The target is an anti-anti-sigma factor from Rhodococcus kyotonensis, possibly one domain of the full protein.

Target sequence: MTTATVVFHDDLVDVSDATRRYGIDVEKYSPAYTVLRLRGEFDMTTLAELTDTLADLAAGDAATDVDLSGVTFLYSGAANALIDAAHDSHGRLRLFAPNRAVEVVFTALGAAQLLSVPTFASAWQSHAA

Starting binder, a 72-residue minibinder: SPPLFTAERDPKERTFTFTFNLERLRTERAMRRLGRQARRRLARYLSPDRAEDLAERVAHVARAIVERHFNQ

Backbone model:
């Protein structure tokens, strides 16, 4: 039997200060799996915090999913930082972007292939036996 | 048959530890069942809105782990 054990803190779903235009949350679920959750608007003023966070995650060993589903605006410099982190990690950091705003920016940068689609409909089906 | 997951609560650390049965979580039907069962389990300890939000997070993480495990 193949299992995976993960830890959820009971306050993980608490939203950070709602008056902030952006959020960067590192959600550690196990020593081997982390989610970087981005929410809101990422512009030039958030770039340093984003790049520092990506560098810390790139230095670690955990498989990391960068969840971009909550991003409402993504400055091309921030998108390039994400692209660089995904490339430099050789797939250990994956980018999830189930939203159109992020997909448009990544397509304009020629990097849409880096965006993972988290769907069971394309990979597994209830009748697949 | 084995469950889709087991879960343990640690009130001192304020955590829930989920152990997912990856072989049982290979279909969308199974993953939807995971979400419902996780919500019901979490509702024992959390308000309905928080239980719903955390259960969605649990299902998202389970999907990502299953995808990484079987697509490598």
């Amino acid at each position: 039997m193949t299992t995976a054990t993960v830890v959820f803190h009971d306050d993980l779903v608490d939203v950070s200060d709602a008056t902030r235009r952006y959020g960067i949350d590192v959600e550690k679920y196990s020593p081997a799996y982390t989610v970087l959750r981005l929410r809101g608007e990422f512009d030039m003023t958030t770039l340093a915090e984003l790049t520092d966070t990506l560098a810390d995650l790139a230095a670690g060993d955990a498989a990391t999913d960068v969840d971009l589903s909550g991003v409402t605006f993504l400055y091309s410099g921030a998108a390039n930082a994400l692209i660089d982190a995904a490339h430099d990690s050789h797939g250990r950091l994956r980018l999830f972007a189930p939203n159109r705003a992020v997909e448009v920016v990544f397509t304009a940068l020629g990097a849409a292939q880096l965006l993972s689609v988290p769907t069971f409909a394309s990979a597994w089906q209830s009748h697949a036996a | 048959s084995p469950p889709l997951f087991t879960a343990e609560r640690d009130p001192k650390e304020r955590t829930f530890t989920f152990t997912f049965n990856l072989e049982r979580l290979r279909t969308e039907r199974a993953m939807r069942r995971l979400g419902r069962q996780a919500r019901r389990r979490l509702a024992r300890y959390l308000s309905p809105d928080r239980a719903e939000d955390l259960a969605e997070r649990v299902a998202h993480v389970a999907r990502a782990i299953v995808e990484r495990h079987f697509n490598q």

The site centres on the target's strand from Thr3 to His9, the short helix after it, and the neighbouring sheet. The binder pairs its second strand with that strand and lays its second helix alongside. All structures and binding effects here are model predictions, so experiments might show otherwise.

## Positions 19 and 61

The first design combines T19E and V61D. Binder Thr19 touches target Thr3 and hydrogen-bonds to Thr5, while binder Val61 rests against target Phe8, Tyr29 and Tyr33. What happens to binding?

It is predicted to decrease, and the parent sequence stays. No reliable pose emerges. Burying a charge among aromatic rings is a plausible cause, though either edit could contribute.

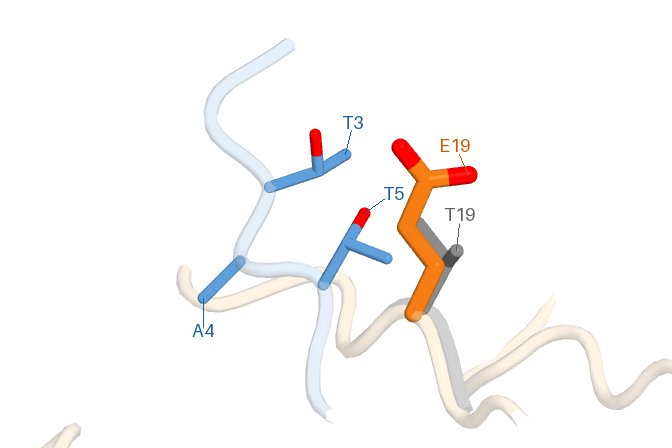
T19E overlaid on the parent's pose near target Thr3, Ala4 and Thr5, with the old side chain gray, the new one orange and target residues blue. Each close-up shows one of several predicted models, with close polar atoms joined by dashes; some don't hold up in repeat predictions, and the text doesn't count them.

## Position 71

Binder Asn71 sits in the tail, without lasting target contact. Does N71H impair binding?

No, predicted binding is about the same, and the edit is not kept. Histidine also finds no steady partner, which probably explains the indifference.

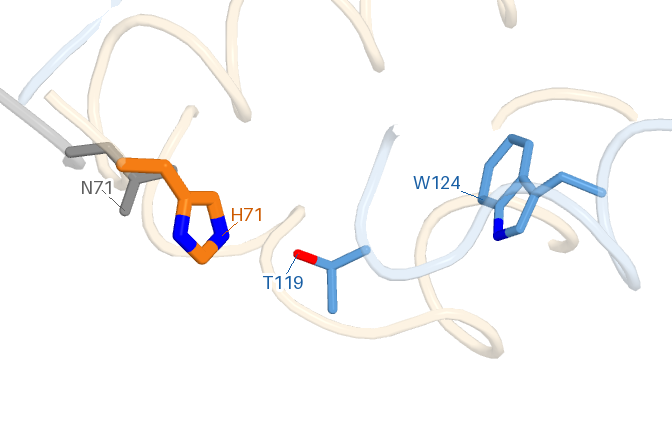
N71H with target Thr119 and Trp124.

## Position 27

T27S changes a binder loop residue that only grazes target Phe120. Is this design predicted to be the better binder?

No, it is comparable, so the parent sequence stands. Serine brushes the same ring, suggesting that threonine's extra methyl group does little here.

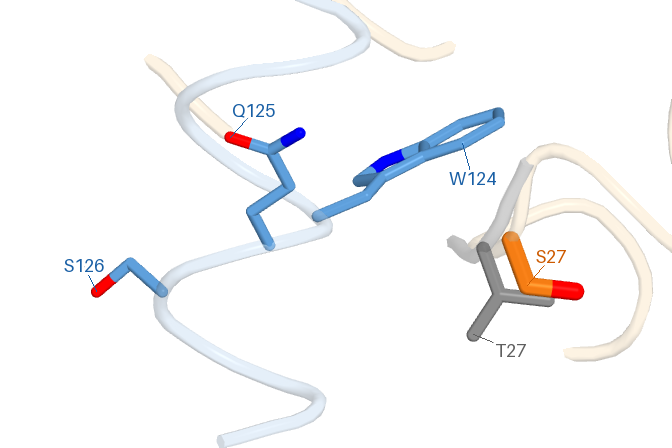
T27S with target Trp124, Gln125 and Ser126.

## Positions 22 and 57

Next come L22Y and R57K. Binder Leu22 lies along target Thr2 to Ala4. Binder Arg57 touches target Phe8 and Arg37, bonds to the Leu12 backbone and forms a salt bridge with Glu27. Weaker or stronger?

Neither, by prediction, and both edits are dropped. Tyrosine preserves leucine's contacts, including a backbone bond, while lysine keeps only target Phe8. Losing the salt bridge may be offset by escaping the like charge of target Arg37.

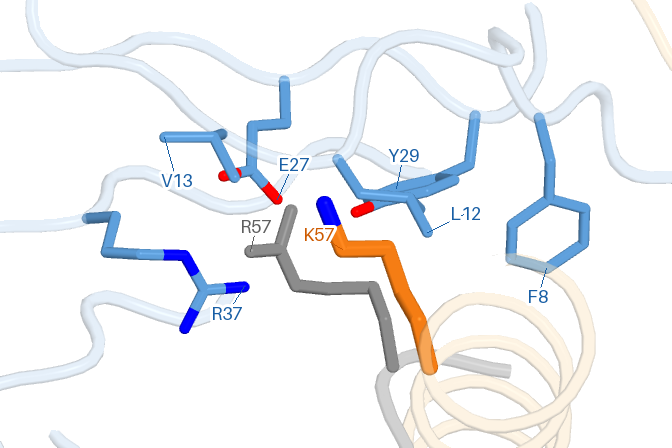
R57K with target Phe8, Leu12, Glu27 and Arg37.

## Positions 28 and 35

E28H and G35R alter the binder's first helix, where Glu28 leans on target Phe120 and Gly35 has no regular partner. Would this be a stronger or a weaker candidate?

Stronger, the prediction suggests, and it becomes the parent sequence. Histidine keeps the contact with target Phe120, and arginine stays clear of the target. Elsewhere, binder Leu54 reaches target Leu12 and binder Arg63 bonds to target Thr119. Histidine may suit an aromatic neighbour, or replacing glycine may steady the helix.

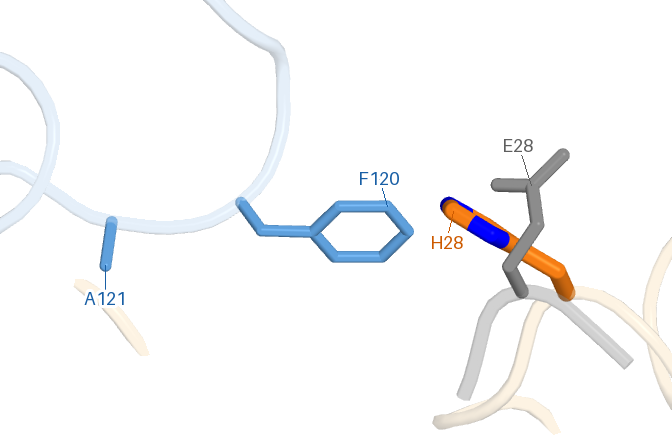
E28H with target Phe120 and Ala121.

## Position 54

Binder Leu54 nestles against target Phe8, Leu12 and Val13. What does L54V do to binding?

Predicted binding stays put, as does the parent sequence. The shorter valine only skims target Asp10 and Val13, so filling this space completely seems unnecessary.

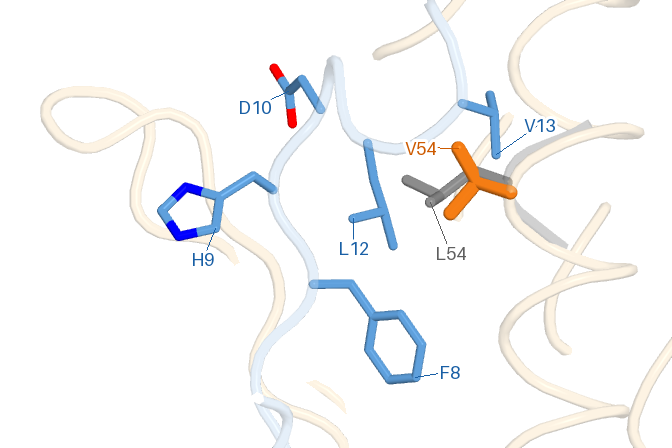
L54V with target Phe8, Asp10, Leu12 and Val13.

## Position 9

Arg9, on the binder's first strand, forms a salt bridge with target Asp10. Does R9Y impair binding?

No, predicted binding improves greatly, and the edit is carried forward. Tyrosine both hydrogen-bonds to target Asp10 and lies against it. A fairly rigid ring with a polar tip may hold this aspartate better than a flexible charged chain.

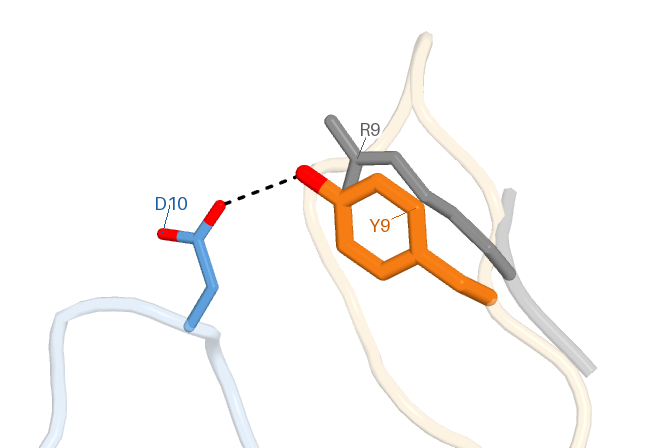
R9Y with target Asp10.

## Positions 46 and 61

This design pairs L46F with V61L. Binder Leu46, in a loop, just reaches target Asp10, and binder Val61 now sits among target Val6, Phe8, Tyr29 and Tyr33. Is it predicted to bind better?

No, far worse, and it is set aside. The binder has no dependable placement. Together with V61D, this suggests a snug site suited to a small nonpolar residue, although neither edit at 61 is tested alone.

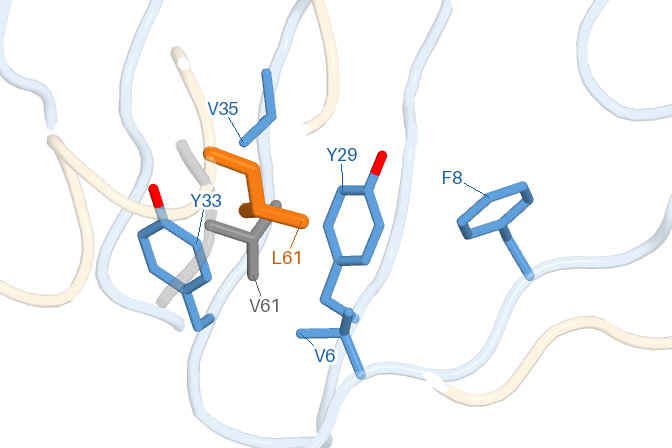
V61L with target Val6, Phe8, Tyr29 and Tyr33.

## Positions 15 and 20

T15Y and F20Y both fall on the binder's pairing strand. Thr15 touches target Val7 and His9, while Phe20 bonds to the backbone of target Ala4 and rests on Val6. Weaker or stronger?

Much weaker in the prediction, so the parent sequence remains. Binder Tyr15 loses target His9, whereas binder Tyr20 keeps its contacts. That small shift hardly explains the drop, but a hydroxyl beside target Val6 could be costly to bury.

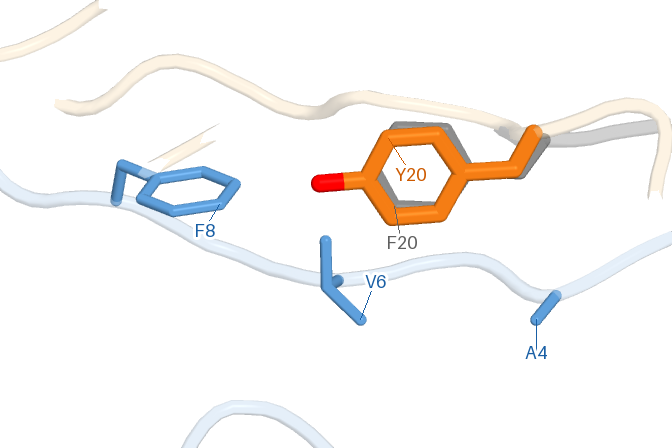
F20Y with target Ala4, Val6 and Phe8.

## Position 54 again

L54F puts a ring in place of the binder leucine that meets target Phe8, Leu12 and Val13. Would that make a stronger or a weaker candidate?

Far weaker, it seems from the model, and the edit is discarded. Phenylalanine adds contacts with target His9 and Asp10, but binder Arg57 leaves target Phe8. Since valine is tolerated, crowding is the likely problem: touching more residues need not mean fitting better.

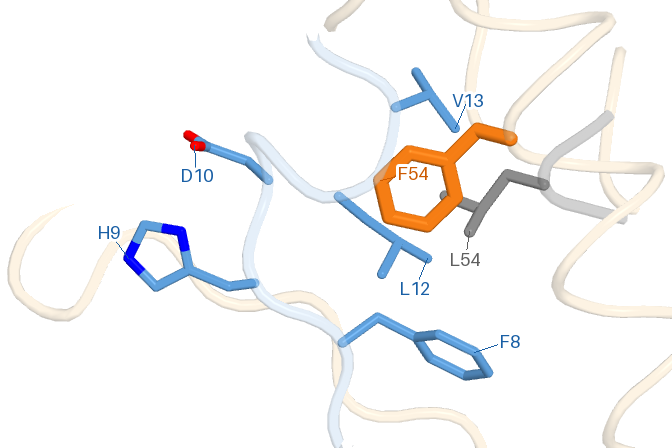
L54F with target Phe8, His9, Asp10, Leu12 and Val13.

## Positions 16 and 68

Now consider F16N with R68T. Binder Phe16 pairs with the backbone of target Phe8 and touches Asp10. Binder Arg68 forms a salt bridge with target Asp65, bonds to the Thr64 and Arg92 backbones, and touches Ala63 and Arg94. What happens to binding?

It is predicted to fall sharply, and neither edit survives. Asparagine retains only the backbone bond, and threonine has no stable contact. Losing arginine's network is a likely cost, though the edits are not separated.

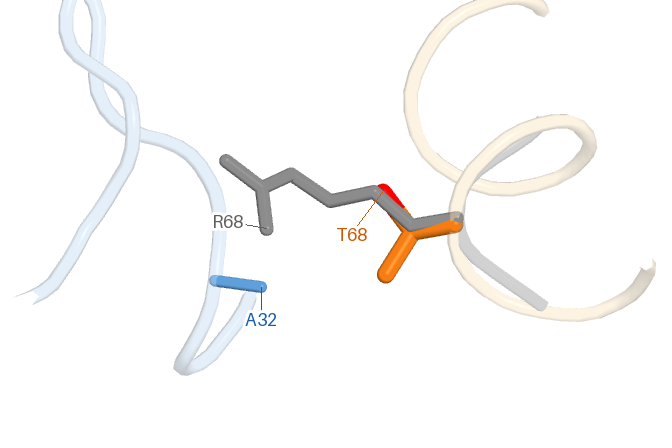
R68T near target Ala32, with the old binder overlaid on the new pose.

## Positions 59 and 64

A59H and A64M enlarge two residues in the binder's second helix. Ala59 touches target Trp124, and Ala64 touches target Tyr33. Do they impair binding?

No, predicted binding improves, and both enter the parent sequence. Histidine loses steady contact, but methionine stretches across target Val35, Asp65, Asp67 and Phe96, with a backbone bond to Arg94. Binder Arg57 and His60 also engage target Asp67. Methionine's flexible, nonpolar chain plausibly covers more of the sheet, though the gain belongs to the pair.

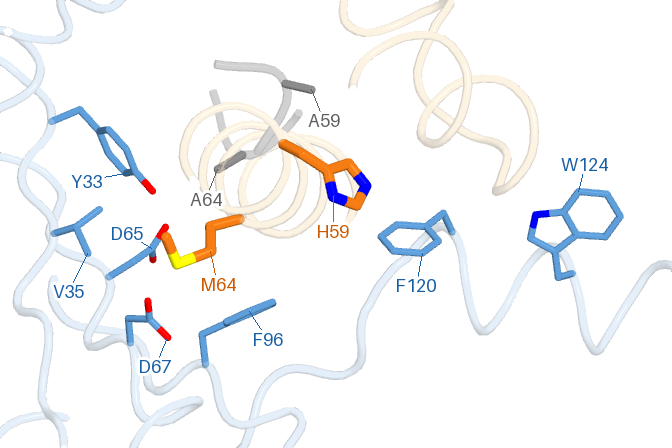
A64M and A59H with target Tyr33, Val35, Asp67, Phe96 and Trp124.

## Positions 16 and 21

F16A and N21L lie on the binder's pairing strand. Phe16 bonds to the target Phe8 backbone and touches Asp10, and Asn21 meets target Met1. Is this predicted to be the better binder?

Yes, and it becomes the parent sequence. Alanine keeps the backbone bond, and leucine covers target Met1 and Thr3. Binder Glu13, Thr17 and Phe20 gain contacts with target His9, Val7 and Phe8, respectively. The strands may be seating more closely, and the ring at 16 appears dispensable in this combination.

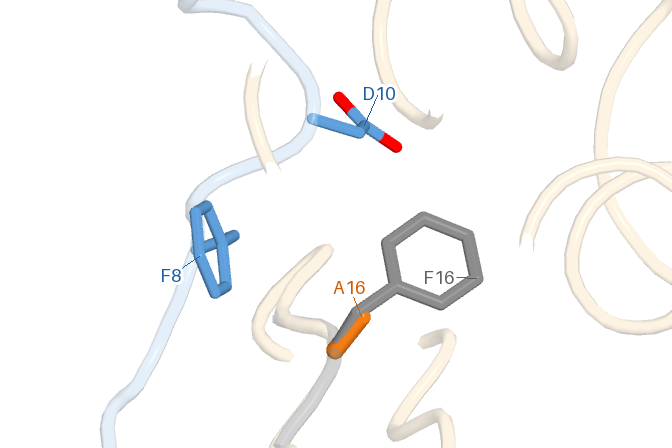
F16A with target Phe8 and Asp10.

## Position 23

Binder Glu23, in a loop, touches target Met1 and Thr2 and hydrogen-bonds to the latter's backbone and side chain. Weaker or stronger with E23D?

Neither, as modelled, so glutamate stays. Aspartate keeps just the bond to the target Thr2 backbone, which may be enough at this edge.

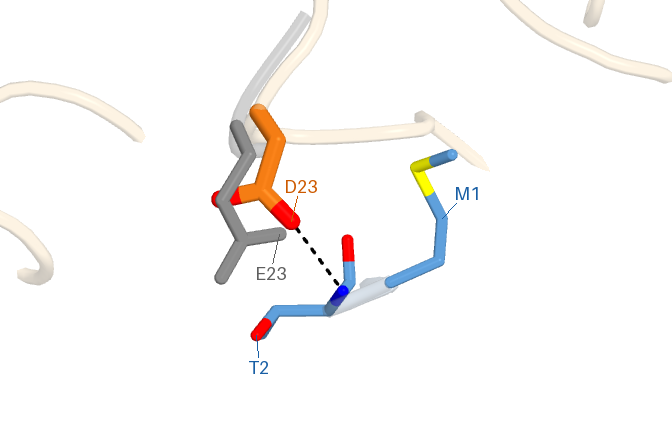
E23D with target Met1 and Thr2.

## Positions 63 and 68

R63L and R68P replace two binder arginines. Arg63 rests on target Phe120, and Arg68 holds its network around target Asp65. Would the design be a stronger or a weaker candidate?

Much weaker, by prediction, and it is not adopted. Leucine touches target Phe120 and Trp124, but proline loses the whole network and may distort the helix. As with R68T, the missing arginine is a suspect without being isolated.

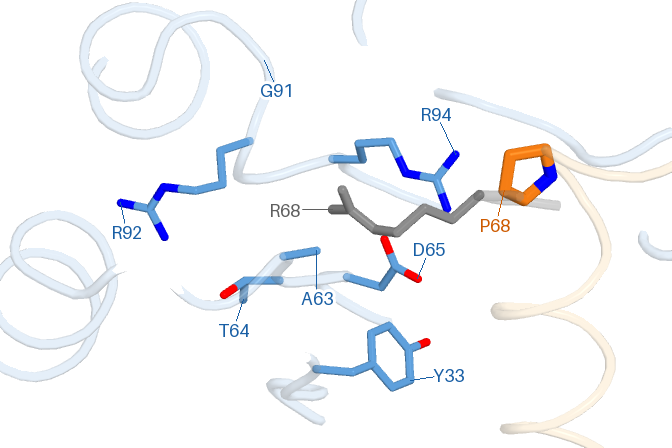
R68P with target Ala63, Thr64, Asp65, Arg92 and Arg94.

## Positions 9 and 23

Y9L and E23R change two hydrogen-bonding binder residues: Tyr9 bonds to target Asp10, and Glu23 to target Thr2. What happens to binding?

The model predicts a large decrease, and the parent sequence is retained. Leucine no longer holds target Asp10, and arginine scarcely reaches Thr2. Losing polar anchors at both ends of the target's strand probably matters, in unknown proportions.

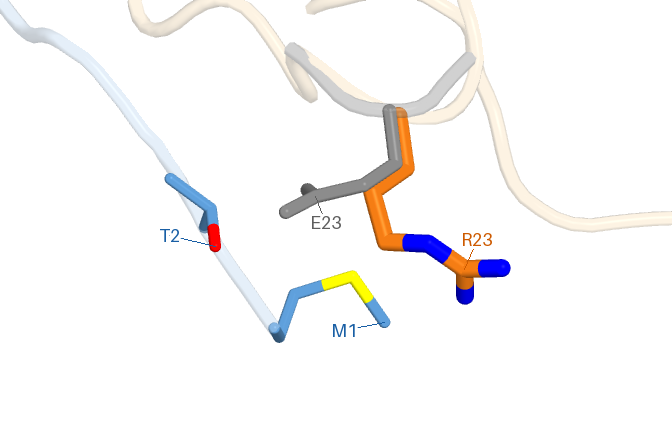
E23R with target Met1 and Thr2.

## What this target wants

The best design carries R9Y, F16A, N21L, E28H, G35R, A59H and A64M. It is predicted to bind far better than the start, with a confidently modelled interface.

Final sequence: SPPLFTAEYDPKERTATFTFLLERLRTHRAMRRLRRQARRRLARYLSPDRAEDLAERVHHVARMIVERHFNQ

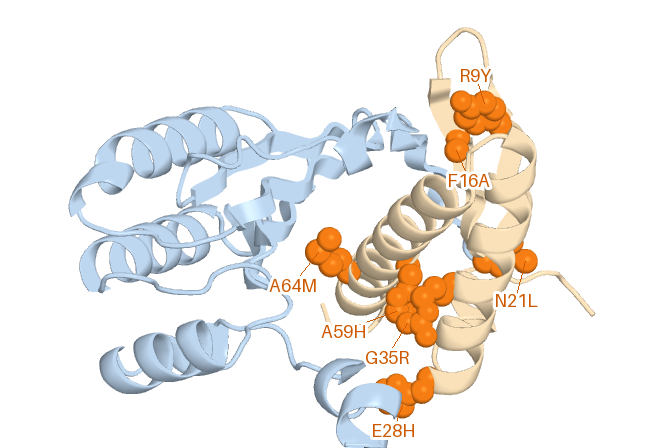
The final complex, with the target pale blue, the binder pale orange and side chains that differ from the start as orange spheres.

The predictions favor a binder that pairs with the target's first strand through the backbone of binder positions 14, 16, 18, 20 and 22. Tyrosine at binder position 9, bonded to target Asp10, is the clearest single gain. Around target Phe8, they favor nonpolar residues of the right size: phenylalanine at binder 18 and 20, leucine or valine at 54, and valine at 61.

Evidence from paired edits also supports binder Met64 over target Val35 and Phe96, binder Leu21 against target Met1 and Thr3, and binder Arg68 at target Asp65. Either acidic residue serves at binder 23.

The predictions argue against a bulky ring at binder 54 and, less directly, against charge or extra size at 61, tyrosines at 15 and 20 together, and giving up the arginine at 68.